Biochemist: What surface does this nanobody cover on cold shock protein CspA from Rhodobacterales?

The target is MPSGTVKWFNTTKGYGFIEPDEGGKDVFVHISQVERSGLTGLSDNMKVGYELTEGRDGRQMAGDIRPL

The starting binder is QVQLQESGGGLVQPGGSLRLSCAASGRTSGVLSVGWFRQAPGKGREFVASIIVEADDEDYTDSVKGRFTISRDNAKNTMYLQMNNLKPEDTATYYCARQDEEDYDPDDLSTMHWGQGTQVTVSS

Structural biologist: It covers an aromatic sheet face, including target Tyr15, Phe17 and Phe28, and charged loops bearing Lys13, Lys25, Asp57 and Arg59. All structures and outcomes here are computed, not measured. Numbering is sequential along each chain, without an antibody scheme.

Biochemist: If built, would the binder mutant Asp59→Tyr/Leu109→Phe beat the starting design?

Structural biologist: Probably not; it is predicted to fall short. Originally, binder Asp59 rests against target Arg59, and binder Leu109 against target Arg56. The mutant cannot be placed reliably, so its contacts are unknown. The start remains our working design.

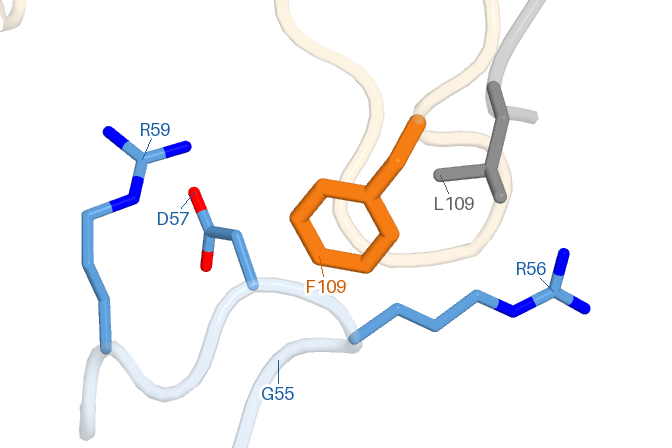
Leu109→Phe is shown with the old side chain gray, the new one orange, and target residues, including Arg56 and Asp57, blue. These views use one predicted model apiece and draw its polar contacts as dashes; the text goes by what most predictions agree on, which may be fewer bonds.

Biochemist: Is binding diminished with Asp59→Gln/Leu109→Asn?

Structural biologist: Yes, greatly, by prediction. The same positions now carry neutral amides, and again the pose is too uncertain to explain the loss.

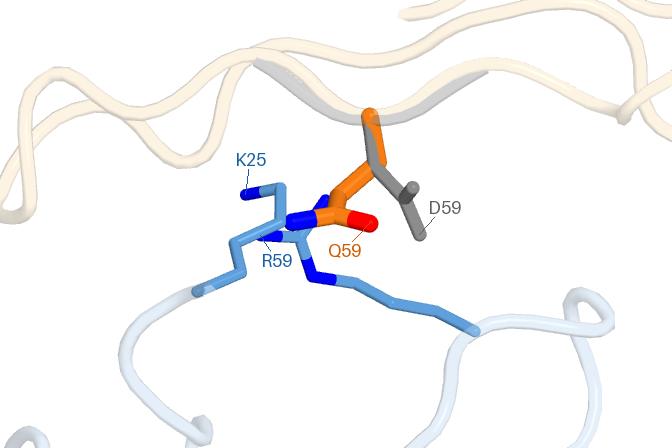
Asp59→Gln is overlaid on the earlier pose beside target Lys25 and Arg59.

Biochemist: Describe how Asp57→Asn/Glu101→Tyr binds compared with the working design.

Structural biologist: It is predicted to bind more tightly, and both mutations are kept. Binder residue 57 trades salt bridges with target Lys25 and Arg59 for hydrogen bonds to Arg59 and the Asp26 backbone. Binder residue 101 loses its polar bonds to target Lys13 and Tyr15 but still lies against both. Neutral groups may be easier to bury here, though neither mutation can be credited alone.

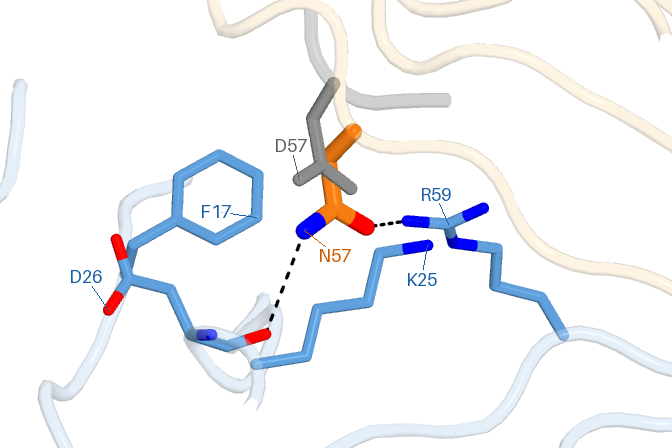
Asp57→Asn appears with target Phe17, Lys25, Asp26 and Arg59.

Biochemist: Where does Val31→Arg/Asp59→Tyr stand?

Structural biologist: Behind the working design in predicted binding. Neither residue at CDR1 position 31 makes a lasting contact. Binder Tyr59 still meets target Arg59 but lacks the hydrogen bond the aspartate now makes to the target Gln60 backbone, which may matter.

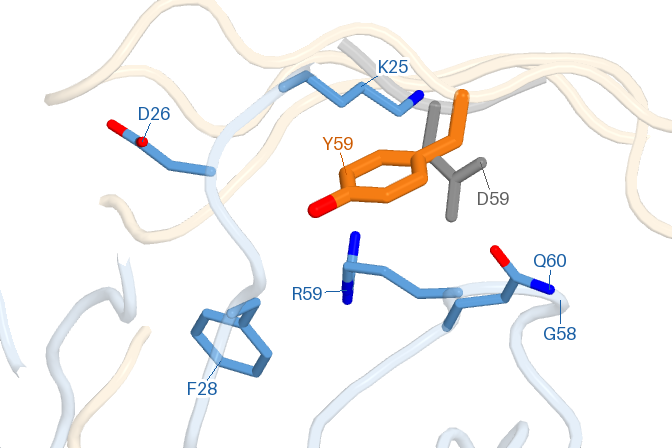
Asp59→Tyr is shown near target Lys25, Arg59 and Gln60.

Biochemist: How does Ala55→Glu/Glu58→Ile look?

Structural biologist: Promising: modelled binding improves, and this becomes the working design. In CDR2, Ala55 touches only target Phe17, whereas glutamate adds a salt bridge to target Lys7 and a hydrogen bond to Trp8. These plausibly outweigh repulsion from nearby target Asp26. Binder Ile58 preserves a backbone hydrogen bond to target Lys25.

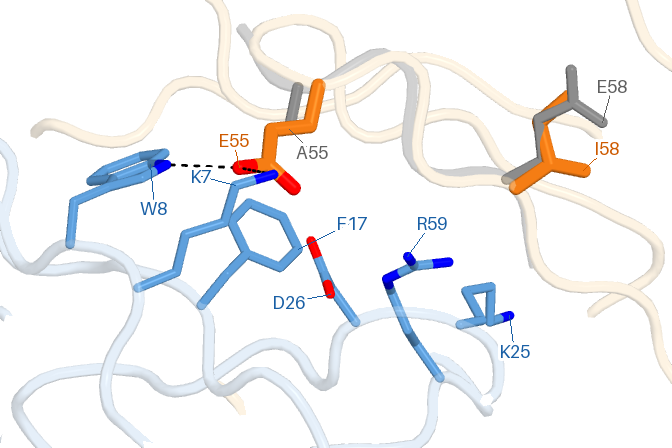
Ala55→Glu/Glu58→Ile appears with target Lys7, Trp8, Phe17 and Lys25.

Biochemist: Would you expect Ser29→Glu/Met112→Tyr to bind less well?

Structural biologist: Yes, weaker binding is expected. Binder position 29 has no stable contact either way. Binder Tyr112 hydrogen-bonds to target Asp57, which methionine only grazes, but binder Asn57 loses its hydrogen bonds to target Arg59, perhaps the greater cost.

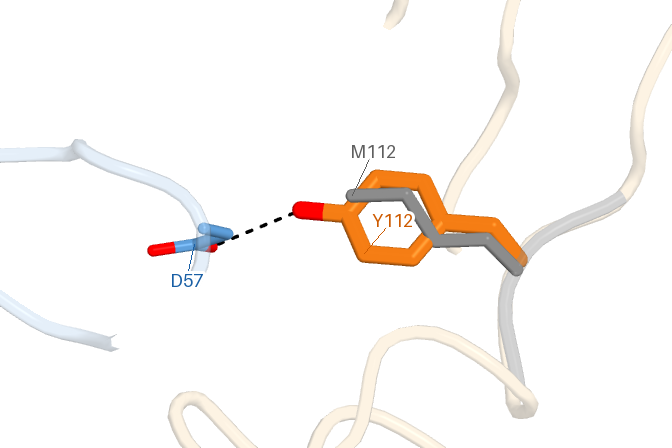
Met112→Tyr is shown beside target Asp57.

Biochemist: Would Glu55→Gly/Leu109→Glu outdo the working design?

Structural biologist: Probably not; it is predicted to fall far short. Glycine gives up the contacts with target Lys7, Trp8 and Phe17. Binder Leu109 now leans on target Asp57, whereas glutamate, possibly repelled by that acid, only brushes target Arg56.

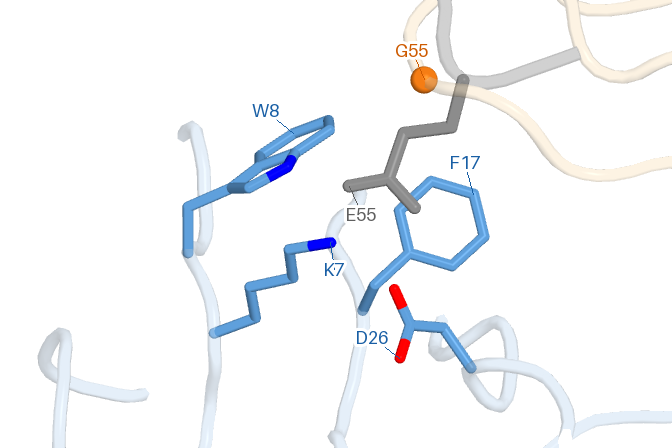
Glu55→Gly appears with target Lys7, Trp8, Phe17 and Asp26.

Biochemist: Does Ser50→Ile/Tyr101→Ile diminish binding?

Structural biologist: Yes, sharply, in the prediction. Binder Ile50 lacks the hydroxyl that bonds to target Arg59, and binder Ile101 reaches target Lys13 but no longer Tyr15. Either loss could contribute.

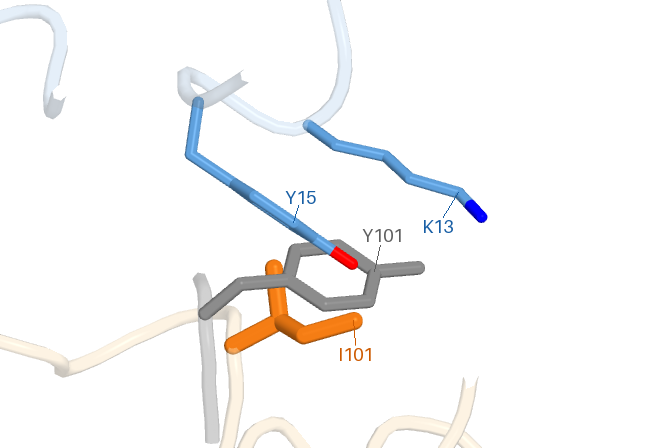
Tyr101→Ile is shown beside target Lys13 and Tyr15.

Biochemist: How does Ile52→Phe/Pro106→Leu compare?

Structural biologist: It binds much more weakly in the model. Binder Phe52 keeps isoleucine's partners, target Phe17, Phe28 and Arg59. In CDR3, Leu106 reaches target Ser32, Gln33 and Arg36 but loses proline's backbone hydrogen bond with target Arg56. Binder Tyr104 also leaves target Phe28, suggesting that added bulk disturbs the fit.

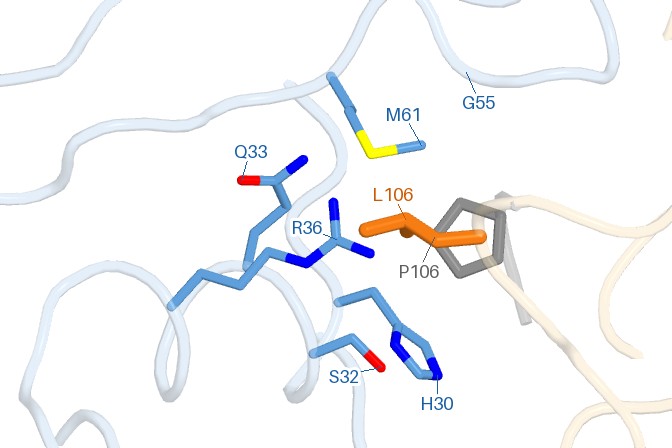
Pro106→Leu appears near target Ser32, Gln33, Arg36 and Met61.

Biochemist: Where would you place Tyr104→Arg/Pro106→Ala?

Structural biologist: Far behind, by prediction. In the working design, Tyr104 lies against target Phe28 and His30, and binder Pro106 against target Met61. Removing both rings may undo that packing, but there is no dependable pose to confirm it.

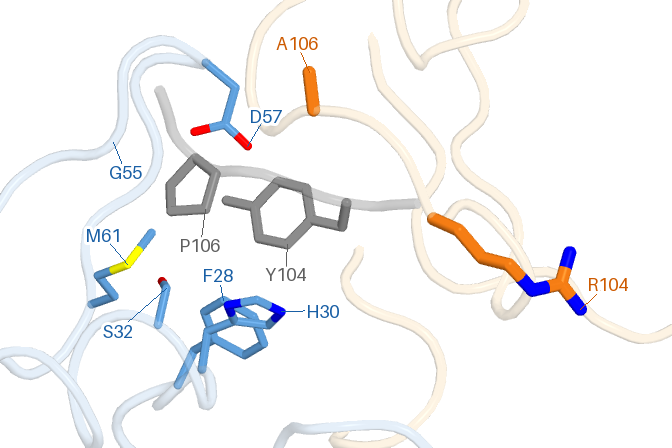
Tyr104→Arg/Pro106→Ala is overlaid on the earlier pose near target Phe28, His30 and Met61.

Biochemist: How does Gln99→Val/Met112→Tyr look for binding?

Structural biologist: Encouraging: computed binding improves, and both mutations join the working design. Binder Tyr112 again hydrogen-bonds to target Asp57, this time with binder Asn57 holding on to target Arg59. Binder position 99 has no persistent target contact before or after, so any effect is presumably indirect. The tyrosine's value seems to depend on what accompanies it.

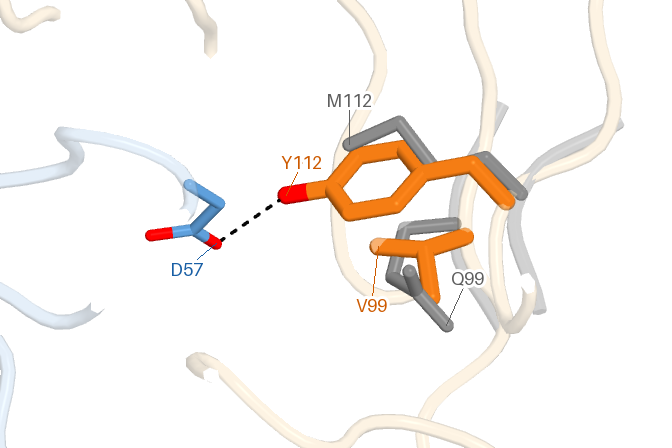
Gln99→Val/Met112→Tyr is shown with target Asp57.

Biochemist: Should we anticipate weaker binding from Ile58→Trp/Pro106→Gln?

Structural biologist: Yes, much weaker binding is predicted. Binder Trp58 touches target Lys25 without the former backbone hydrogen bond. Binder Gln106 retains the backbone bonds proline now makes with target Arg56 and Asp57, and adds a bond to Gln33. The contacts hardly explain so large a drop.

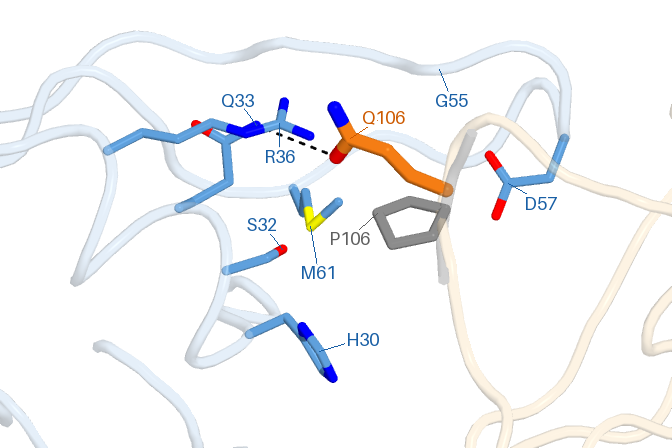
Pro106→Gln appears near target Gln33, Gly55, Asp57 and Met61.

Biochemist: If made, would Ile52→Glu/Leu109→His beat the working design?

Structural biologist: Probably not; its predicted binding is far poorer. No trustworthy pose emerges, but burying a charge where binder Ile52 meets target Phe17 and Phe28 is plausibly costly. The histidine's share is unknown.

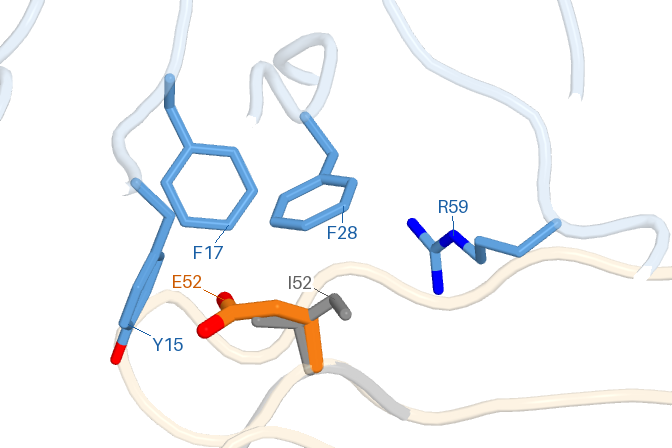
Ile52→Glu is overlaid on the earlier pose among target Tyr15, Phe17, Phe28 and Arg59.

Biochemist: Is binding reduced with Tyr101→Thr/Pro106→Arg?

Structural biologist: Yes, severely, according to the model. Binder Thr101 loses the packing against target Tyr15, while binder Arg106 loses target Met61 and both backbone bonds. A new salt bridge from binder Asp105 to target Arg36 apparently cannot compensate.

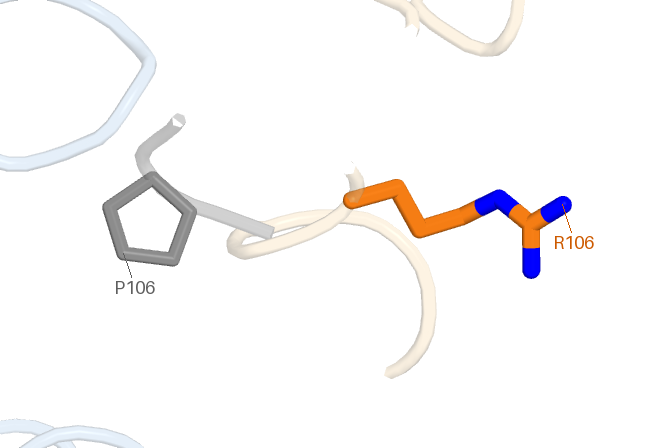
Pro106→Arg is shown with the old binder laid onto the new pose and no target residue close enough to draw.

Biochemist: Describe the binding of Ser50→Arg/Ile58→Leu.

Structural biologist: It is predicted to be much weaker. Binder Leu58 keeps the backbone bond to target Lys25. Binder Arg50 gains a salt bridge to target Asp57 but puts positive charge beside target Arg59, serine's former partner. That may be why binder Ile52 and Asn57 lose contacts with that arginine.

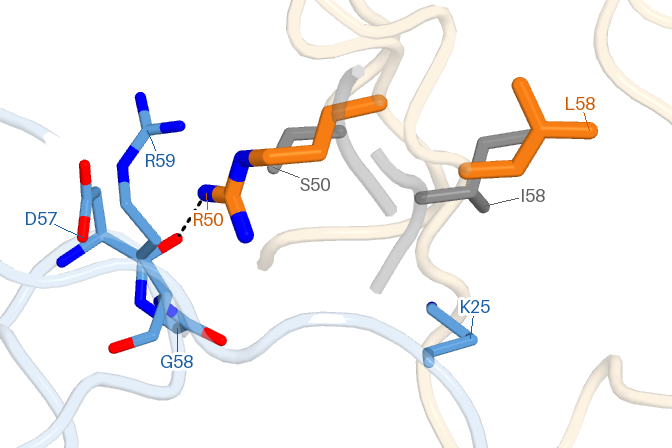
Ser50→Arg/Ile58→Leu appears with target Lys25, Asp57 and Arg59.

Biochemist: Where does Asn57→Val/Tyr112→His stand?

Structural biologist: Far behind in computed binding. Binder Val57 still touches target Phe17 but loses the hydrogen bonds to Asp26 and Arg59, and binder His112 scarcely reaches target Asp57. Both sets of lost bonds probably matter.

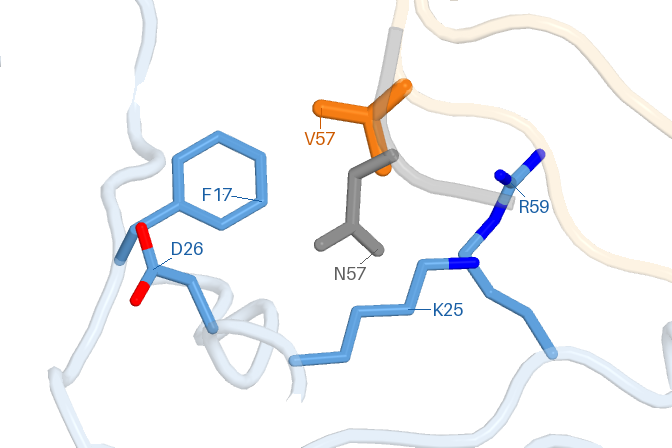
Asn57→Val is shown with target Phe17, Lys25, Asp26 and Arg59.

Biochemist: How does Glu55→Gln/Tyr112→Phe look?

Structural biologist: Poor; predicted binding deteriorates greatly. Binder Gln55 keeps target Trp8 and Phe17 and bonds to Asp26, but forfeits the Lys7 salt bridge. Binder Phe112 meets target Asp57 without a hydrogen bond. This suggests that the charge, the hydroxyl or both are important.

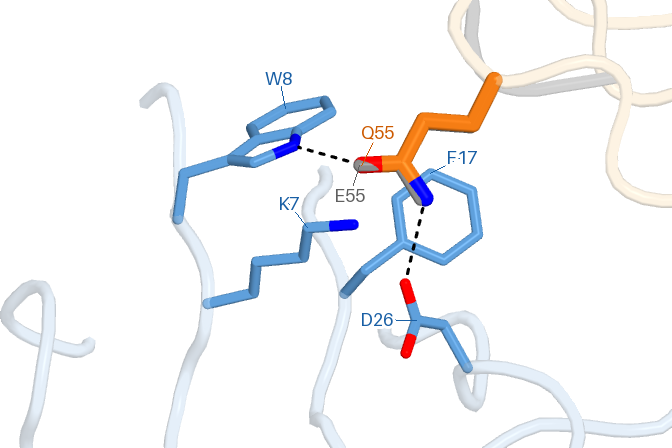
Glu55→Gln appears with target Lys7, Trp8, Phe17 and Asp26.

Biochemist: Would you expect Ile52→Met/Pro106→Lys to bind less well?

Structural biologist: Yes, far weaker binding is expected. Binder Met52 keeps the same partners, but binder Lys106 loses the backbone bond to target Asp57. Neighboring binder Asp107 also loses its salt bridge to target Arg36, perhaps because the loop needs proline's rigidity.

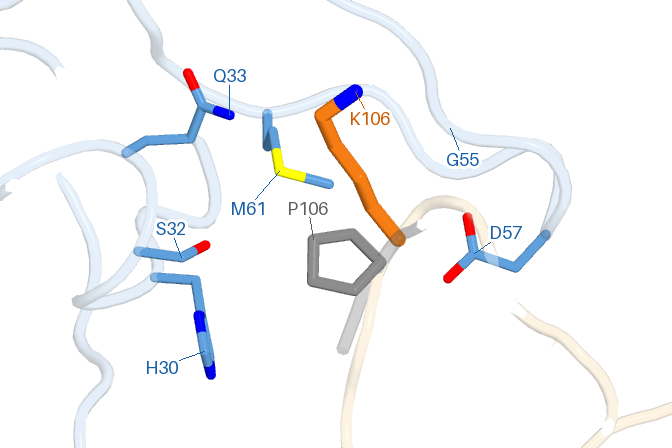
Pro106→Lys is shown near target Gly55, Asp57 and Met61.

Biochemist: Which design is best overall?

Structural biologist: The one carrying Ala55→Glu/Asp57→Asn/Glu58→Ile/Gln99→Val/Glu101→Tyr/Met112→Tyr. It is predicted to bind far better than the start, with a confidently modelled interface.

Its sequence is QVQLQESGGGLVQPGGSLRLSCAASGRTSGVLSVGWFRQAPGKGREFVASIIVEEDNIDYTDSVKGRFTISRDNAKNTMYLQMNNLKPEDTATYYCARVDYEDYDPDDLSTYHWGQGTQVTVSS

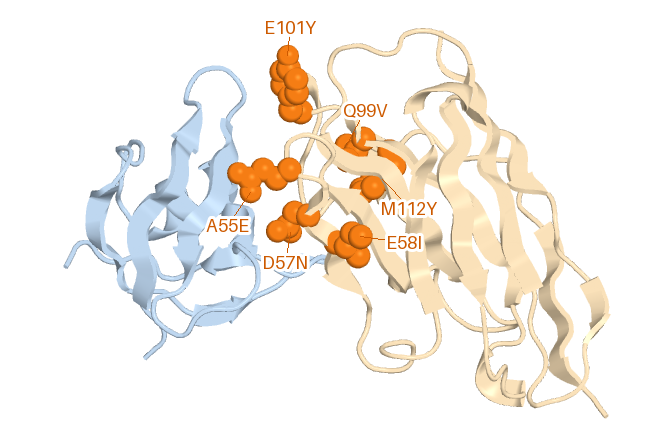
The whole complex shows the target in pale blue and the binder in pale orange, with side chains changed from the start as orange spheres.

Biochemist: What does this target want from a binder?

Structural biologist: The predictions favor covering its aromatic face with hydrophobic and aromatic side chains: binder Leu32, Ile52, Tyr101 and Tyr104. Around these they favor matched polar partners: an acid at binder 55 for target Lys7, a small hydroxyl at binder 50 and an amide at 57 for target Arg59, and tyrosine at binder 112, together with Val99, for target Asp57. Binder Asp59, Pro106 and Leu109 seem best retained, since every mutant replacing them falls behind.

Because the mutations come in pairs, individual preferences are inferences. With that caution, the predictions disfavor charge or extra bulk at binder 50 and 52, smaller side chains at 55 and 101, and removing the hydrogen-bonding groups at 57 and 112.